# Editing a minibinder against the CNK3/IPCEF1 CRIC domain

Our target is the CRIC domain of the human CNK3/IPCEF1 fusion protein.

Target sequence: NMKNLVLKLRASSHNLQNYISSRRKSPAYDGNTSRKAPNEFLTSVVELIGAAKALLAWLDRAPFTGITDFSVTKNKIIQLCLDLTTTVQKDCFVA

Starting binder: PSKKLEEKLEIRKGFFSEFAALYIYRKEKAAILLLSGKLSEEEAEEELKEAKKDYEEDYEYFKKIVKKKGLKVSKEIEEEYEEILNQ

This is the structural model for those sequences.
Amino acid sequence: NMKNLVLKLRASSHNLQNYISSRRKSPAYDGNTSRKAPNEFLTSVVELIGAAKALLAWLDRAPFTGITDFSVTKNKIIQLCLDLTTTVQKDCFVA
Amino acid sequence: PSKKLEEKLEIRKGFFSEFAALYIYRKEKAAILLLSGKLSEEEAEEELKEAKKDYEEDYEYFKKIVKKKGLKVSKEIEEEYEEILNQ
Repeated sequence: NMKNLVLKLRASSHNLQNYISSRRKSPAYDGNTSRKAPNEFLTSVVELIGAAKALLAWLDRAPFTGITDFSVTKNKIIQLCLDLTTTVQKDCFVA
Repeated sequence: PSKKLEEKLEIRKGFFSEFAALYIYRKEKAAILLLSGKLSEEEAEEELKEAKKDYEEDYEYFKKIVKKKGLKVSKEIEEEYEEILNQ
């Protein structure tokens, strides 16, 4: 249901922010990698993209179908998901 | 009538959920690009300021939509808006 979808987005965002904050505070932070950091980062990004896809799928159902006012924002979210997917594929390699 | 009201309430939540998601994703995109070295700290801060401003404008538009439909913004949505805005 809709309440759970937004909560999932917020949780995924919180986890990612915690990871980034923890990463920047590390004494060895160089803006690049450790073996542990890429896995946690990728997991958080995948969860965030998944939450967005779930929201978009929910909005493709009644009563939302045919409401043109949703189209602009929905398209922006789609583009953001594509951008994040591309970034992860190019810059955060999956083993 | 109660089915029609339920539909209006669901549409209201749909609009808010879209605006909240857009803001959350813009924040996370900036954070990811900062971590990956594609944005400077100054560039990421500017993107976050823009995203927050747009979210506030989207919420003002959302309140107008809800009022035109004969509804009010629920306390739950208002609280969620504030929590997301200040996070």

Every structure and binding effect here is a computed estimate that only experiments could confirm.

## 1. F15I

We begin with F15I in the binder's first helix, and predicted affinity is essentially unchanged. Phenylalanine lies against target D69 and F70, while isoleucine keeps only F70, so the ring seems dispensable. The starting binder remains the template, our best design so far and the basis for the next mutant.

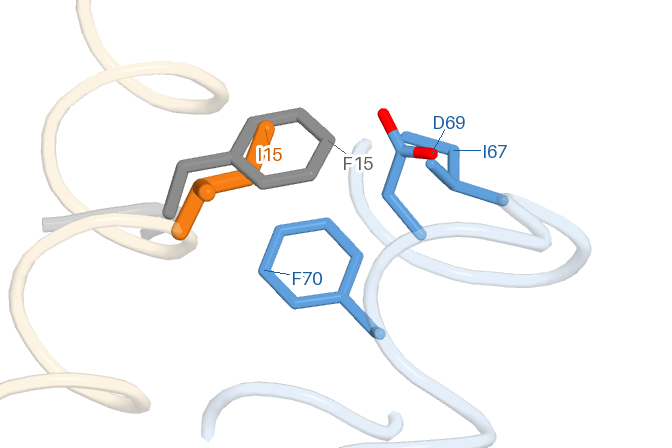
F15I beside target I67, D69 and F70, with the old side chain gray, the new one orange and target residues blue. Here and below, any dashes link polar atoms that lie close in one sampled model; a bond that most other predictions lack is treated as absent in the text.

## 2. E18L, I24K, E28L

Combining E18L, I24K and E28L in helix 1 gives a poorer predicted binder. In the template, E18 rests against target L59, F70 and T73, I24 grazes the surface, and E28 hydrogen-bonds to target S13 and Q17. Leucine cannot make those bonds, which may matter, but the mutant cannot be placed reliably and no single edit takes the blame.

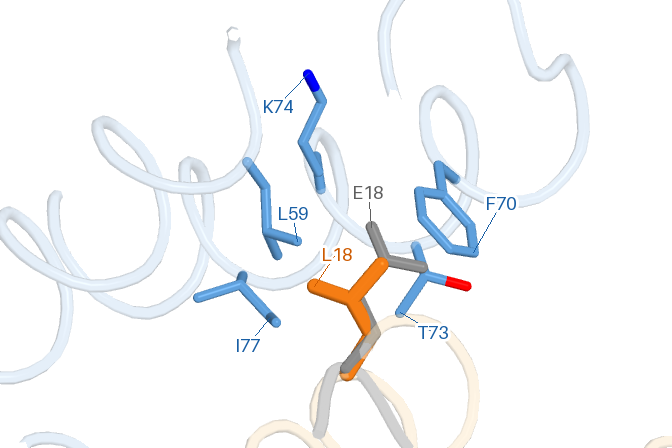
E18L with target L59, F70, T73, K74 and I77.

## 3. I11F

For I11F, earlier in that helix, the predicted effect is strongly negative. Isoleucine nestles among target P63, I67 and F70. We have no trustworthy structure for the mutant, but a rigid ring may be too bulky for this hydrophobic patch.

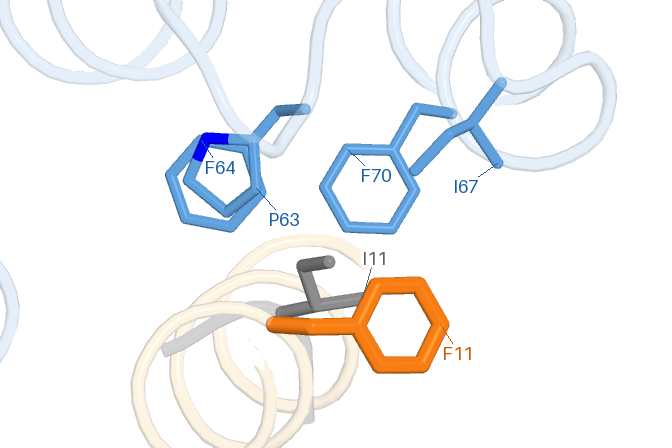
I11F with target P63, F64, I67 and F70.

## 4. E18F, E80W, I84D

Now take E18F in helix 1 with E80W and I84D in helix 3. This mutant ranks worse. The template's E80 lies near target R10, and its I84 leans on that arginine. Removing this packing or crowding binder position 18 could be costly, though the new arrangement is too uncertain to tell.

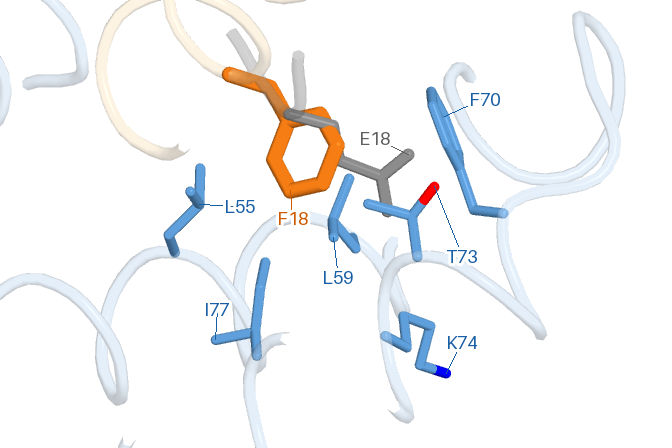
E18F with target L55, L59, F70, T73, K74 and I77.

## 5. F15M, L35F

Together, F15M and L35F in helix 1 are predicted to stabilize the complex. Methionine retains the contacts with target D69 and F70. At binder position 35, leucine reaches target I20 and R23, and phenylalanine adds Y19 and F41. Aromatic packing is a plausible explanation, although the edits are not tested separately. Both enter the template.

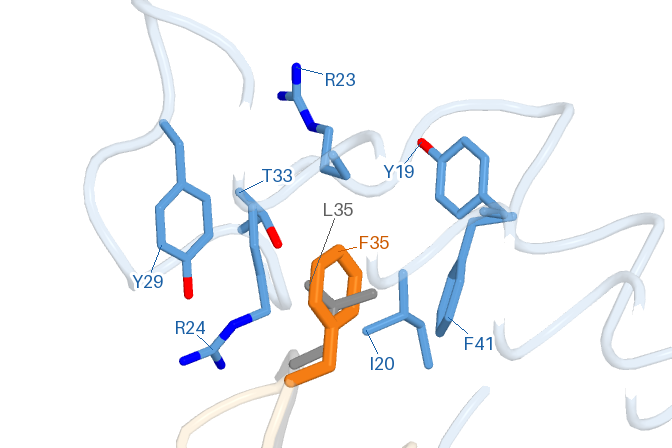
L35F with target Y19, I20, R23, R24, Y29, T33 and F41.

## 6. E7I

With E7I, near the start of helix 1, predicted affinity is lower. Either side chain touches target P63, and contacts elsewhere are both gained and lost, so the structure offers no clear explanation. We keep glutamate.

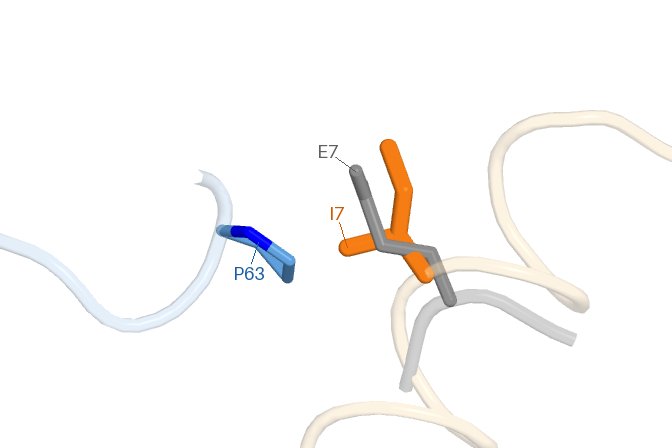
E7I beside target P63.

## 7. L22K, Y25L, S36K

Our next mutant carries L22K, Y25L and S36K, all in helix 1, and it ranks far better. Binder K22 stays against target T73 and K76 but gives up I77. At position 25, leucine keeps target L48, A52 and L80, picks up I77, and releases I49, C81 and L84. Where serine hardly reached the target, K36 meets target T87 and forms a salt bridge with D91.

The new charge pair may help, and leucine may suit the hydrophobic surface better than the larger, more polar tyrosine. We cannot divide the credit, and all three edits join the template.

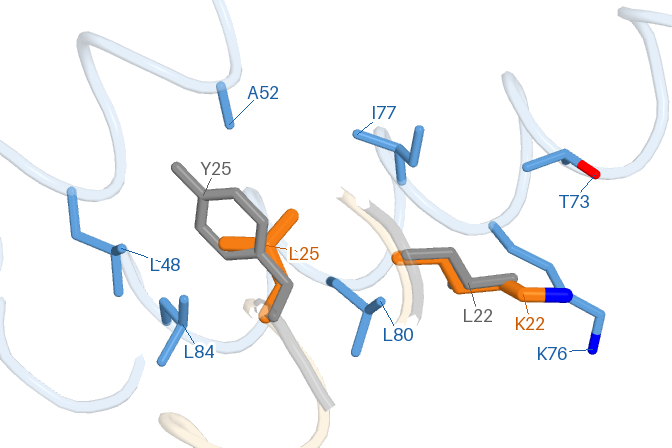
Y25L and L22K with target L48, A52, T73, K76, I77, L80 and L84.

## 8. I32V

Trimming a helix 1 side chain with I32V has a slightly positive predicted effect. Isoleucine contacts target L16, F41 and V45, whereas valine contacts F41 and L84. Perhaps the smaller branched residue settles more easily between the target's helices. We carry it forward.

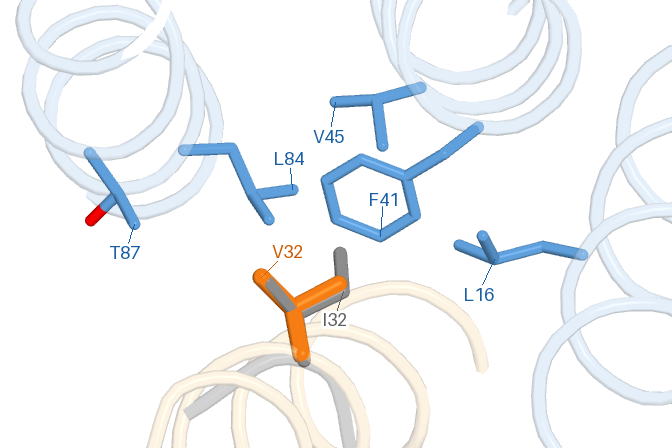
I32V with target L16, F41, V45, L84 and T87.

## 9. E18R, I24M, L25H

Applying E18R, I24M and L25H to helix 1 yields a much poorer predicted binder. The template's E18 lies against target K74 and its neighbours, I24 touches target L9, and L25 sits among nonpolar side chains. Arginine might repel K74, and histidine might be costly to bury. Without a dependable pose these remain guesses, and the template stands.

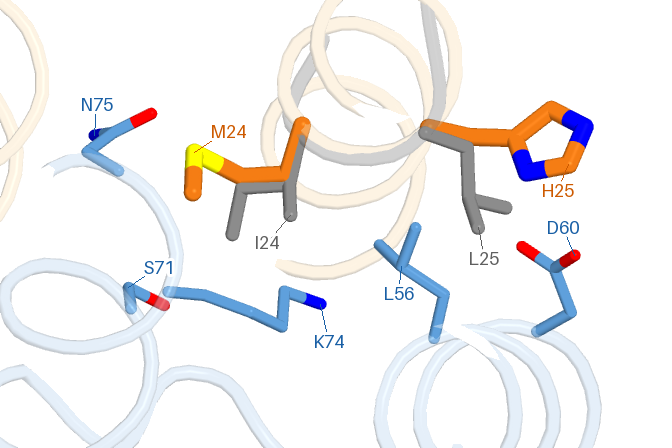
I24M and L25H, with the old binder laid onto the new pose, beside target L56, D60, S71, K74 and N75.

## 10. K29Y, A31F

What about K29Y with A31F, also in helix 1? The pair is predicted to destabilize the complex. Tyrosine keeps target D83 and L84 as neighbours and adds L80, but forfeits lysine's salt bridge to D83. Phenylalanine presses on target Q17 and I20, which alanine only skims. The added packing may not repay the lost charge pair, or either ring may fit awkwardly.

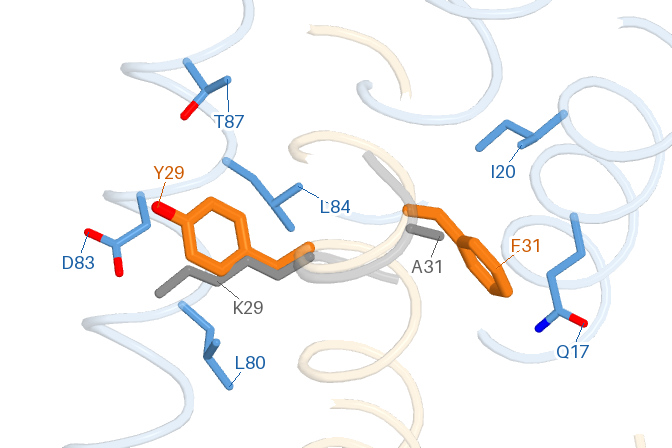
K29Y and A31F with target Q17, I20, L80, D83, L84 and T87.

## 11. E28L, E80D, I84N

When E28L in helix 1 accompanies E80D and I84N in helix 3, predicted affinity is far lower. Leucine retains target L16 and L48 and adds L84, but the hydrogen bonds to S13 and Q17 disappear. The salt bridge from binder position 80 moves from target R10 to K3, and binder N84 replaces packing against R10 with a hydrogen bond. Both mutants containing E28L rank worse, which suggests that glutamate's bonds matter, though neither isolates that edit.

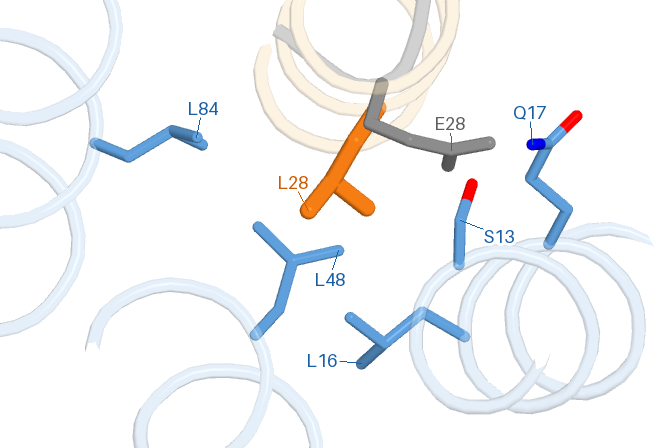
E28L with target S13, L16, Q17, L48 and L84.

## 12. A31E

Back in helix 1, the predicted effect of A31E is roughly neutral. Like alanine, glutamate only brushes target Q17 and I20, so its charge apparently finds little to do at this edge of the interface. The template keeps alanine.

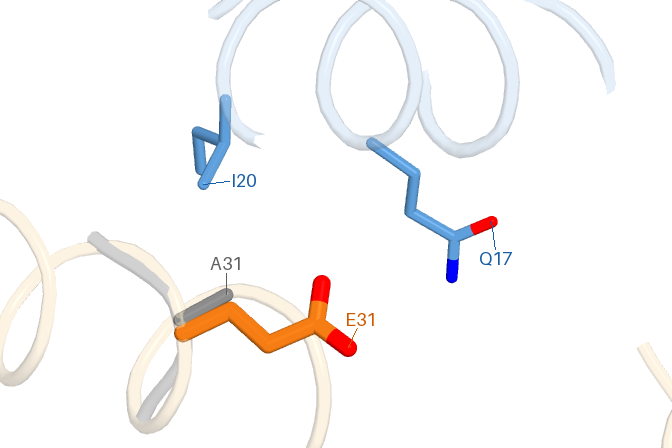
A31E beside target Q17 and I20.

## 13. A21V

The mutant with A21V, midway along helix 1, ranks worse. Valine makes fuller contact with target L9, L55 and I77 than alanine does, while binder M15 loses touch with target F70. The added bulk may nudge the helix out of place, and valine is also less suited to helices. Alanine stays.

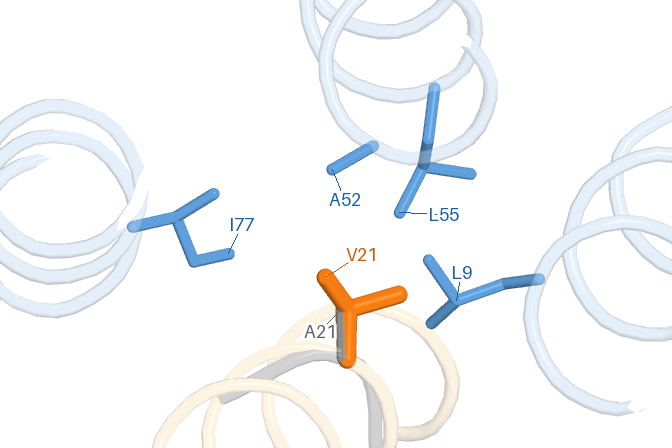
A21V with target L9, A52, L55 and I77.

## 14. I84Y

In helix 3, I84Y has a negative predicted effect. Tyrosine keeps isoleucine's contact with target R10 and adds V6, while binder S17 separates from target L55. The larger ring may shift how the binder sits, so we retain isoleucine.

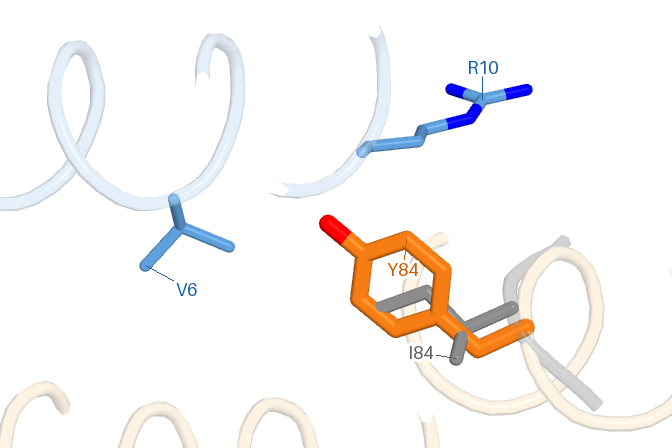
I84Y beside target V6 and R10.

## What this target wants

The best design is mutant 8, which carries F15M, L22K, Y25L, I32V, L35F and S36K. It is a far better predicted binder than the start, with a confidently modelled interface.

Final binder: PSKKLEEKLEIRKGMFSEFAAKYILRKEKAAVLLFKGKLSEEEAEEELKEAKKDYEEDYEYFKKIVKKKGLKVSKEIEEEYEEILNQ

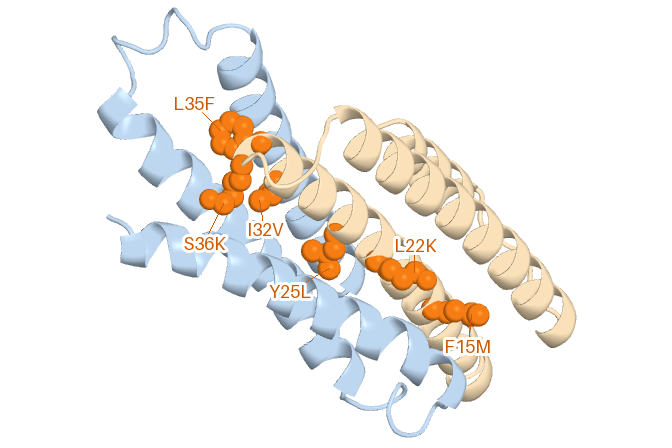
The final complex, with the target pale blue, the binder pale orange and side chains that differ from the start as orange spheres.

The predictions favor a long helix presenting hydrophobic side chains of the appropriate size. On the binder, that means I11 against target P63, I67 and F70, a small A21, an aliphatic L25, a compact V32, and an aromatic F35 beside target Y19 and F41.

They also favor matched polar partners: binder E28 for target S13 and Q17, binder lysines 29 and 36 for target D83 and D91, and binder glutamates 80 and 83, alongside I84, for target R10. Binder E7 and E18 appear worth keeping too. Many of these preferences rest on combined edits or modelled contacts alone, so they are tentative.

Binder positions 15 and 31 tolerate some variation. The predictions discourage extra bulk at 11, 21 and 84, and they caution against trading hydrogen bonds or salt bridges for more hydrophobic contact.